# An antibody Fv against a hookworm CHCC zinc finger

The surface covered by this Fv combined exposed hydrophobic side chains on the target's strands with neighbouring loops rich in charged residues. The target was a CHCC-type zinc finger domain-containing protein from Ancylostoma. All structures and outcomes here were computed, and experiments might tell a different story.

Target sequence: MHLIAQRPPKDCGNERVVFCDGGHPALGHPRVFINLDKPGVHACGYCGNRFYNSHVTKGDDMKIEHLNC

Starting Fv: VH: QVQLVQSGAEVKKPGSSVKVSCKASGGTFSNQEISWVRQAPGQGLEWMGGIDISDGTANYAQKFQGRVTITADESTSTAYMELSSLRSEDTAVYYCAREILEQLALEFWGQGTLVTVSS VL: DIVMTQSPDSLAVSLGERATINCKSSQSLVLSNIKMNALAWYQQKPGQPPKLLIYWASTRASGVPDRFSGSGSGTDFTLTISSLQAEDVAVYYCQQSKSLPDTFGQGTKVEIK

Computed backbone of the complex, before any changes:
Amino acid sequence: MHLIAQRPPKDCGNERVVFCDGGHPALGHPRVFINLDKPGVHACGYCGNRFYNSHVTKGDDMKIEHLNC
Amino acid sequence: QVQLVQSGAEVKKPGSSVKVSCKASGGTFSNQEISWVRQAPGQGLEWMGGIDISDGTANYAQKFQGRVTITADESTSTAYMELSSLRSEDTAVYYCAREILEQLALEFWGQGTLVTVSS
Amino acid sequence: DIVMTQSPDSLAVSLGERATINCKSSQSLVLSNIKMNALAWYQQKPGQPPKLLIYWASTRASGVPDRFSGSGSGTDFTLTISSLQAEDVAVYYCQQSKSLPDTFGQGTKVEIK
Repeated sequence: MHLIAQRPPKDCGNERVVFCDGGHPALGHPRVFINLDKPGVHACGYCGNRFYNSHVTKGDDMKIEHLNC
Repeated sequence: QVQLVQSGAEVKKPGSSVKVSCKASGGTFSNQEISWVRQAPGQGLEWMGGIDISDGTANYAQKFQGRVTITADESTSTAYMELSSLRSEDTAVYYCAREILEQLALEFWGQGTLVTVSS
Repeated sequence: DIVMTQSPDSLAVSLGERATINCKSSQSLVLSNIKMNALAWYQQKPGQPPKLLIYWASTRASGVPDRFSGSGSGTDFTLTISSLQAEDVAVYYCQQSKSLPDTFGQGTKVEIK
């Protein structure tokens, strides 16, 4: 199911990377690191969860979308 | 095997610019960052900025913002660092290094390029 | 910027003895999403580029001898050389990569006593 655009992106503070596995221990996806250094919102290619670094992503940068493959 | 080869040493006058190249070979060139780190004689290491080779997006330390330009040519697997308005305190060895995302660390380093700024 | 402070600035240790280098960060290096510390250690010999020894605070990089170990969490970290060898004479740097700009400690010179 494709619900990516409906979930608010997670504010990761001033952190360069986030670790994503889908959030479910038994039903998640393979663990991936997602780099957040580029302005914008970064989506996990497996589950569609979205993340951003609020120190580098400000204002209209939230409209920039990256897909982490 | 991953290898980073930098351009040769340079002697520059104050006020001029220098452009150092860093050619990557071996391994996969995907989704990894090339960082530029400098070291003044007898001093420690200073991160200047980095670039994602795949899309050309660069980040800079605020200290160098406005004077440094980091670019890449994906077709030749080469990154470049250009530092303008050179001063004597810019005399340093300039390294490129490849960051491995799963380590968040600089695993592969170029040999370094000595840039000497003197009148 | 996260400030990285090493101690001591220099250290003299007899061959085969333990060398201990401390690194302190001005902010926690724990990544909030996971309990990993974005802290690396590098070795640099004269005329050479730095060499990665440890990443994630305690994970040895490929090819690094077992005598090198990293420990600590949060703001306080330690590099230990359990039995100093002649080839370990170098300057050692810690580095944080949690937040841009990446920053290094000032370095610790290790010598044979």

Numbering runs sequentially along each chain. Antibody residues are labelled HC (heavy chain) or LC (light chain), and unlabelled residues belong to the target. Each variant was compared with the parent, the best design up to that point.

## 1. HC T57V + HC E102H + LC L31E + LC L100I

In the starting design, HC Thr57 lay against Lys38, HC Glu102 against Phe33, LC Leu31 against Glu15, and LC Leu100 against Arg16 and Asp37. The variant came out behind in the prediction.

LC Glu31 hydrogen-bonded to the backbone of Arg16 and Val17 but brought its negative charge close to Glu15. HC Glu99 lost its salt bridge to Arg16, and HC Leu101 left Phe33 and Asn35. Any of these could have contributed.

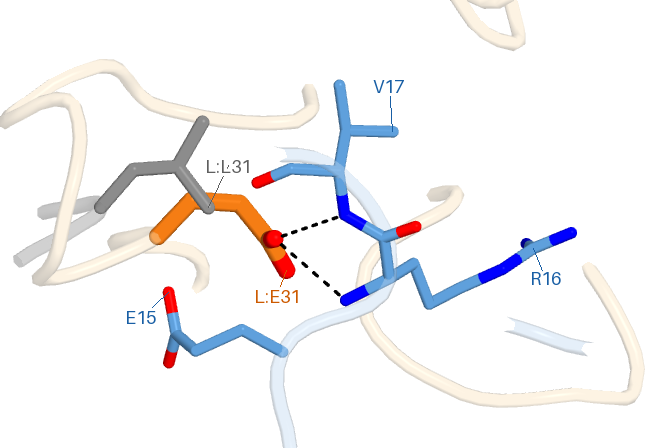
LC L31E beside Glu15, Arg16 and Val17, with the old side chain gray, the new one orange and target residues blue. The close-ups each come from a single predicted structure, whose polar contacts are dashed; the text goes by what most predictions agree on, which may be fewer bonds.

## 2. HC L101I + LC S99T + LC L100I + LC D102G

HC Leu101 touched Phe33 and Asn35, LC Ser99 hydrogen-bonded to the Asn14 backbone, LC Leu100 met Arg16 and Asp37, and LC Asp102 paired with Arg16. Predicted affinity was essentially unchanged, and the parent stayed.

HC Ile101 traded Phe33 for Val17, while the hydrogen bond and salt bridge both disappeared. Those polar contacts may have been dispensable, unless another change compensated.

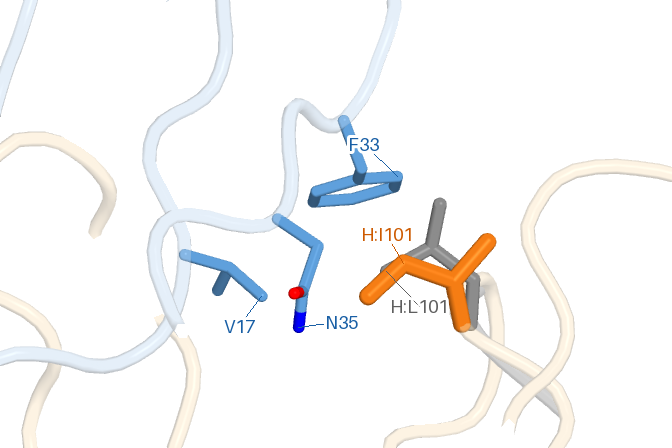
HC L101I with Val17, Phe33 and Asn35.

## 3. HC T57S + HC L104R + LC S32I + LC L100F

HC Thr57 contacted Lys38, HC Leu104 rested on Val17, LC Ser32 hydrogen-bonded to Glu15, and LC Leu100 lay across Arg16 and Asp37. This combination was predicted to bind far worse.

HC Arg104 gained a salt bridge to Asp37 but crowded Arg16 with like charge. LC Ile32 lost the side-chain hydrogen bond to Glu15, and LC Phe100 reached Val56. Repulsion and the missing hydroxyl were plausible costs, though neither was tested alone.

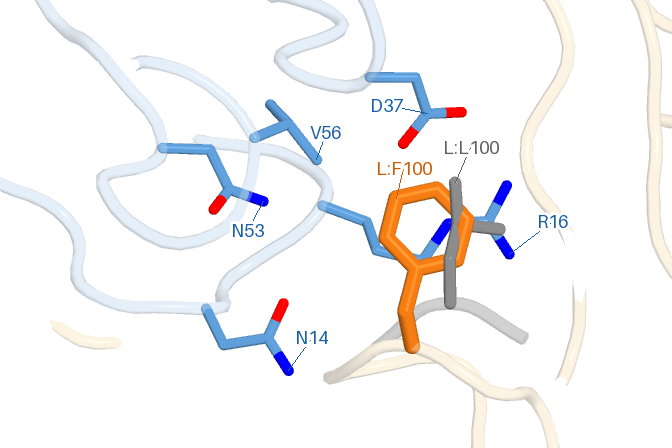
LC L100F with Asn14, Arg16, Asp37 and Val56.

## 4. HC L104P

Proline replaced the CDR-H3 leucine that rested on Val17. Predicted affinity fell.

HC Pro104 touched Arg16 instead, and HC Leu101 came away from Phe33 and Asn35. Proline restricts the backbone, so it probably reshaped the loop at its neighbour's expense.

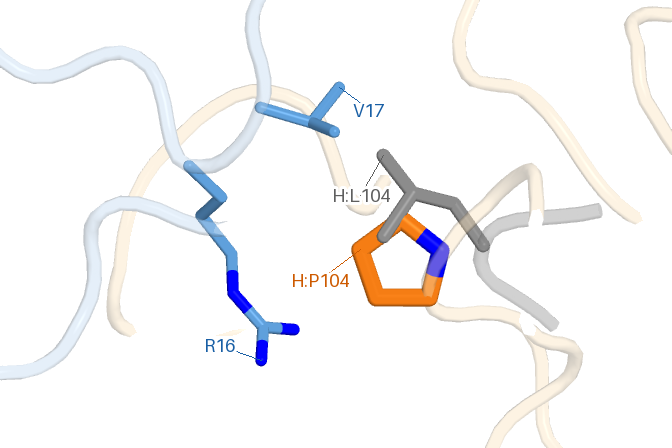
HC L104P beside Arg16 and Val17.

## 5. HC L104N

The same leucine, resting on Val17, became asparagine. The change was predicted to strengthen binding, and this variant became the parent.

HC Asn104 only grazed Arg16 and Val17, so its own contacts did not explain the gain. A compact, neutral polar residue may have suited the space beside Arg16 without constraining the loop as proline would.

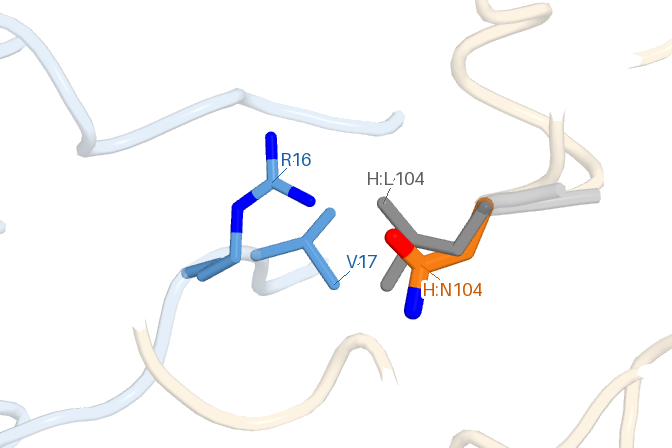
HC L104N beside Arg16 and Val17.

## 6. HC D55Y + HC L101V + LC K98Y + LC S99A

HC Asp55 formed a salt bridge with Lys38, and HC Leu101 now covered Phe33, Ile34 and Asn35. LC Lys98 lay against Glu15 and bonded backbone to backbone with Arg16, while LC Ser99 hydrogen-bonded to the Asn14 backbone. The variant came out ahead in the prediction, and all four changes were carried forward.

HC Tyr55 lay against Lys38 and His66, HC Val101 held the same patch with less bulk, and LC Ala99 touched Asn14. LC Tyr98 kept the backbone bond and added a hydrogen bond to Glu15. A closer fit was plausible, but no single change could be credited.

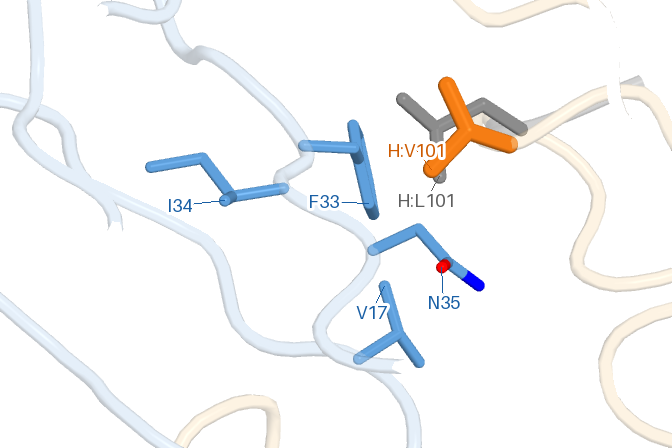
HC L101V with Val17, Phe33, Ile34 and Asn35.

## 7. HC N31T + HC Y55K + HC N59R + LC L31P

HC Asn31 skimmed Lys38, HC Tyr55 contacted Lys38 and His66, HC Asn59 hydrogen-bonded to the Asp37 backbone, and LC Leu31 touched Glu15. Predicted affinity dropped sharply.

HC Lys55 put a positive side chain against Lys38, HC Arg59 lost the hydrogen bond, and LC Pro31 made only glancing contact. HC Glu33 also lost its salt bridge to Arg16. Added positive charge on this basic stretch may have been part of the cost.

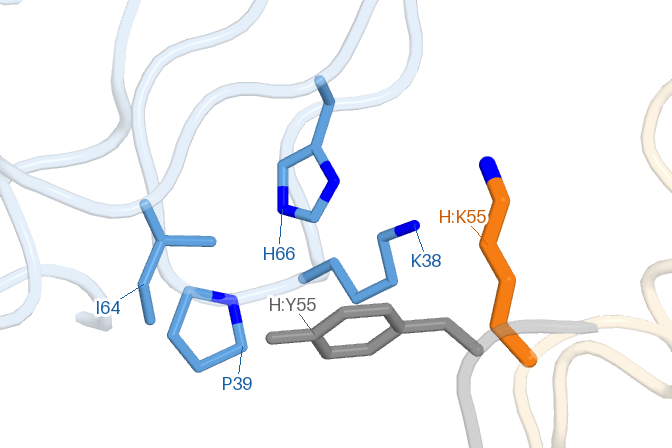
HC Y55K with Lys38, Pro39, Ile64 and His66.

## 8. HC E33I

HC Glu33 paired with Arg16 but also sat near the like-charged Asp37. The isoleucine variant was predicted to bind about as well as the parent and was not kept.

HC Ile33 touched Asn35, and HC Asn59 lost its bond to Asp37. Removing an attraction and a repulsion together may have roughly cancelled out.

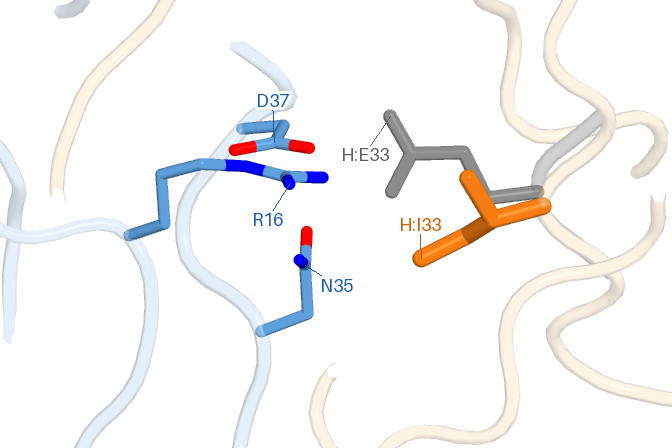
HC E33I with Arg16, Asn35 and Asp37.

## 9. HC V101M

Methionine replaced the valine that sat on Phe33, Ile34 and Asn35. This was predicted to weaken binding severely.

HC Met101 touched the same residues, so the contacts offered no explanation. Leucine, isoleucine and valine had all appeared workable here, suggesting that the site preferred a compact, branched side chain to a long, flexible one.

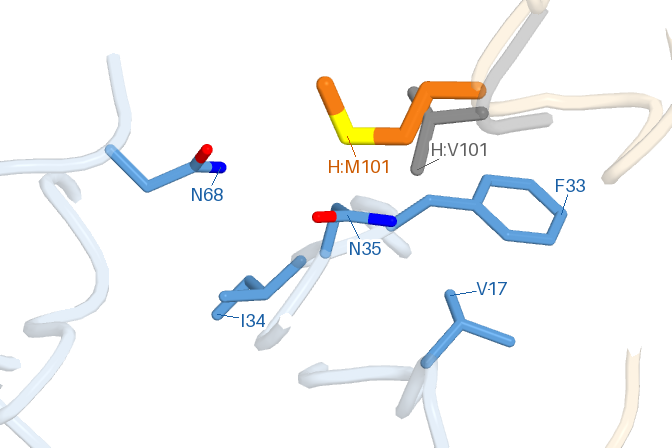
HC V101M with Val17, Phe33, Ile34 and Asn35.

## 10. LC S32H + LC N33F + LC D102R

LC Ser32 hydrogen-bonded to Glu15, LC Asn33 touched Val18 and bonded to the Phe19 backbone, and LC Asp102 paired with Arg16. The variant came out far behind in the prediction.

LC His32 kept the bonds to Glu15, but LC Phe33 moved toward Lys10, Cys12 and Glu15, and LC Ile34 left Val17 and Phe33. LC Arg102 faced Arg16. A loosened CDR-L1 and charge repulsion were both likely contributors.

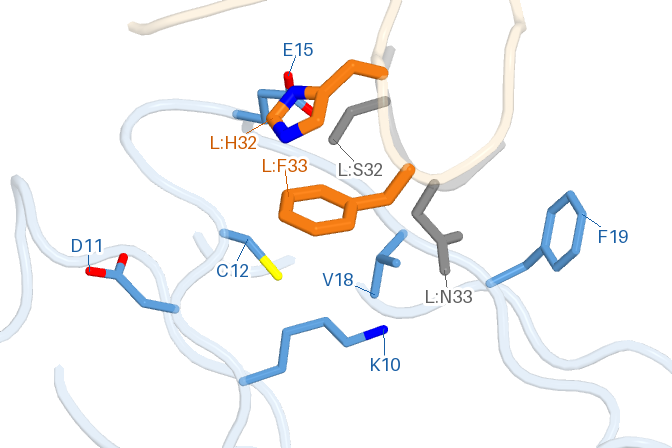
LC N33F + LC S32H with Lys10, Cys12, Glu15, Val18 and Phe19.

## 11. HC Y55W + LC L31Y + LC N33D + LC D102N

HC Tyr55 met Lys38 and His66, LC Leu31 touched Glu15, LC Asn33 held Val18 and the Phe19 backbone, and LC Asp102 paired with Arg16. The variant was predicted to bind much worse.

HC Trp55 reached Ile64, while LC Tyr31 and LC Asn102 hydrogen-bonded to Arg16. LC Asp33 abandoned the strand for a salt bridge with Lys10, LC Ile34 lost Val17 and Val18, and LC Ser32 lost its side-chain bond to Glu15. As in variant 10, this suggested that LC Asn33 helped seat the loop.

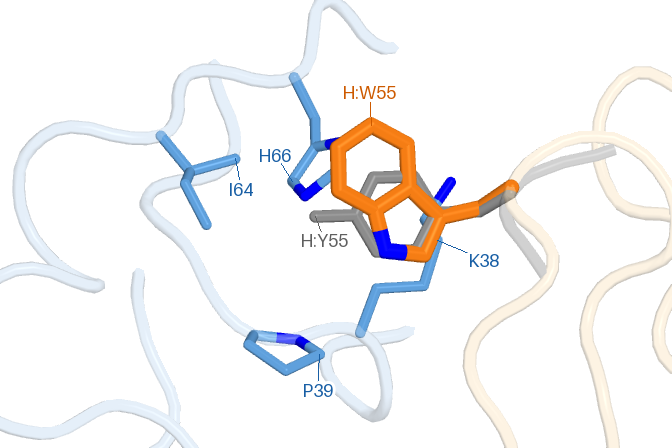
HC Y55W with Lys38, Pro39, Ile64 and His66.

## 12. HC Y55D

HC Tyr55, lying against Lys38 and His66, reverted to aspartate. Predicted affinity held about level, and tyrosine stayed.

The salt bridge to Lys38 returned in place of the ring's contacts. The gain in variant 6 therefore probably came mainly from among its other three changes.

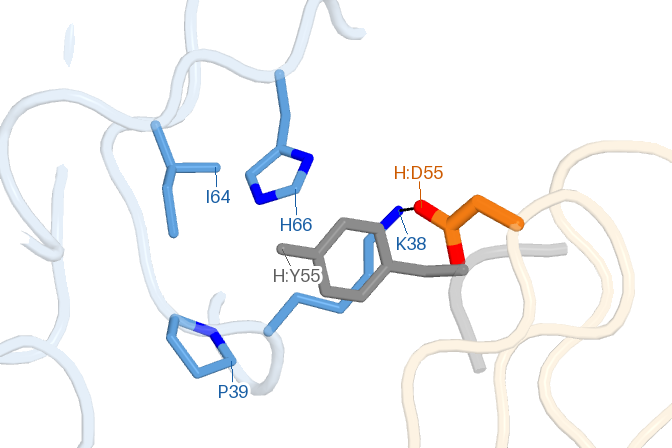
HC Y55D with Lys38, Pro39, Ile64 and His66.

## 13. LC I34L

LC Ile34 nestled among Val17, Val18, Phe19 and Phe33. Swapping it for leucine made little difference to predicted binding, and the parent was retained.

LC Leu34 covered the same residues. This hydrophobic patch apparently accepted either branching pattern.

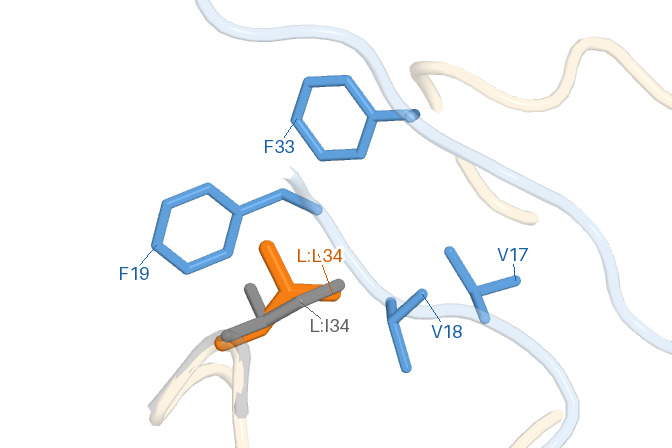
LC I34L among Val17, Val18, Phe19 and Phe33.

## 14. HC T57S + LC M36K + LC D102V

HC Thr57 touched Pro39, LC Met36 had no steady contact with the target, and LC Asp102 paired with Arg16. Predicted affinity rose, making this variant the new parent.

HC Ser57 only brushed Lys38 and Pro39, and LC Lys36 stayed clear of the target. LC Val102 gave up the salt bridge, while LC Ser97 gained a hydrogen bond to Arg16. With HC Glu33 and HC Glu99 already serving Arg16, another carboxylate may have been unnecessary, although the changes were not separated.

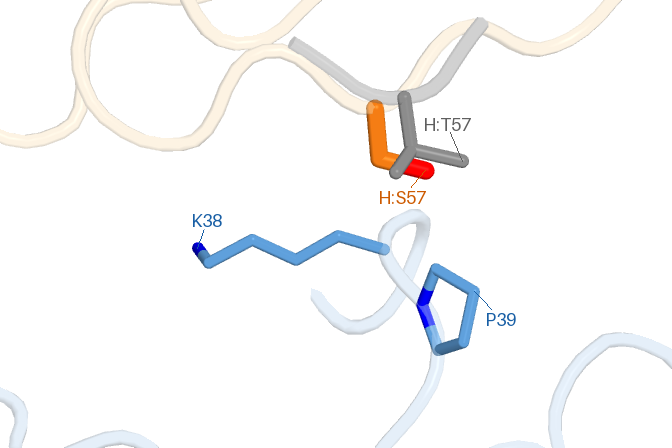
HC T57S beside Lys38 and Pro39.

## 15. LC V102L

Leucine replaced the valine that just reached Arg16. The variant finished level with the parent in the prediction and was not adopted.

LC Leu102 leaned on Arg16, and HC Asn104 gained a hydrogen bond to it. The extra contact evidently offered little net benefit.

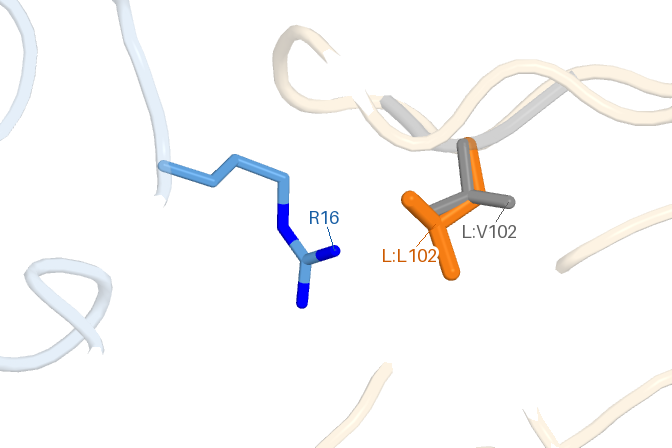
LC V102L beside Arg16.

## 16. HC Y55S

Serine replaced the tyrosine lying against Lys38 and His66. Predicted binding was much the same, so the parent stood.

HC Ser55 scarcely reached Lys38. Together with variant 12, this suggested that the aromatic ring contributed little.

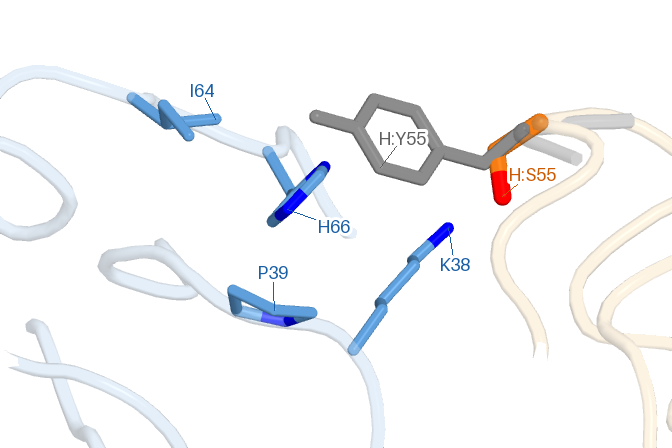
HC Y55S with Lys38, Pro39, Ile64 and His66.

## What this target wants from a binder

Variant 14 was the best design overall, with a confidently modelled interface and far better predicted binding than the start. It carried HC D55Y + HC T57S + HC L101V + HC L104N and LC M36K + LC K98Y + LC S99A + LC D102V.

Final Fv: VH: QVQLVQSGAEVKKPGSSVKVSCKASGGTFSNQEISWVRQAPGQGLEWMGGIDISYGSANYAQKFQGRVTITADESTSTAYMELSSLRSEDTAVYYCAREIVEQNALEFWGQGTLVTVSS VL: DIVMTQSPDSLAVSLGERATINCKSSQSLVLSNIKKNALAWYQQKPGQPPKLLIYWASTRASGVPDRFSGSGSGTDFTLTISSLQAEDVAVYYCQQSYALPVTFGQGTKVEIK

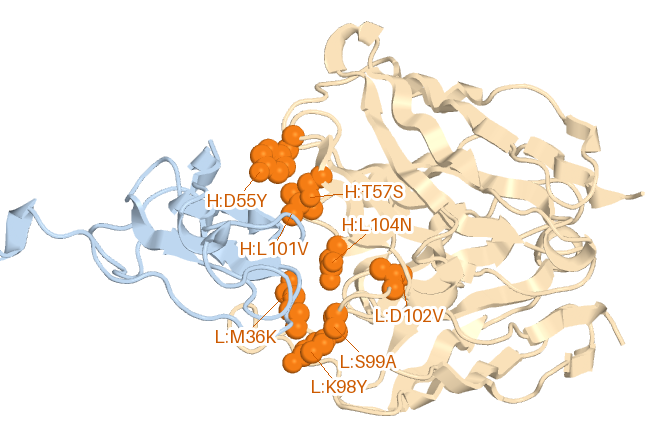
The final complex, with the target pale blue, the Fv pale orange and side chains that differ from the start as orange spheres.

The predictions favor branched aliphatic residues on the target's strands: valine at HC 101 against Phe33, Ile34 and Asn35, and isoleucine or leucine at LC 34 against Val17 through Phe19 and Phe33. Asparagine suited HC 104, beside Arg16 and Val17. The best design also hydrogen-bonded to Glu15 through LC Ser32 and LC Tyr98, and to the Phe19 backbone through LC Asn33.

Arg16 and Lys38 met acidic partners in HC Glu33, HC Glu99 and HC Asp52, but not every salt bridge was needed. LC 102 accepted valine or leucine, and HC 55 accepted tyrosine, aspartate or serine.

The clearest changes to avoid were methionine at HC 101 and proline at HC 104. On the weaker evidence of combined changes, the predictions also favor keeping LC Asn33, and keeping positive side chains away from Arg16 and Lys38 and negative ones away from Glu15.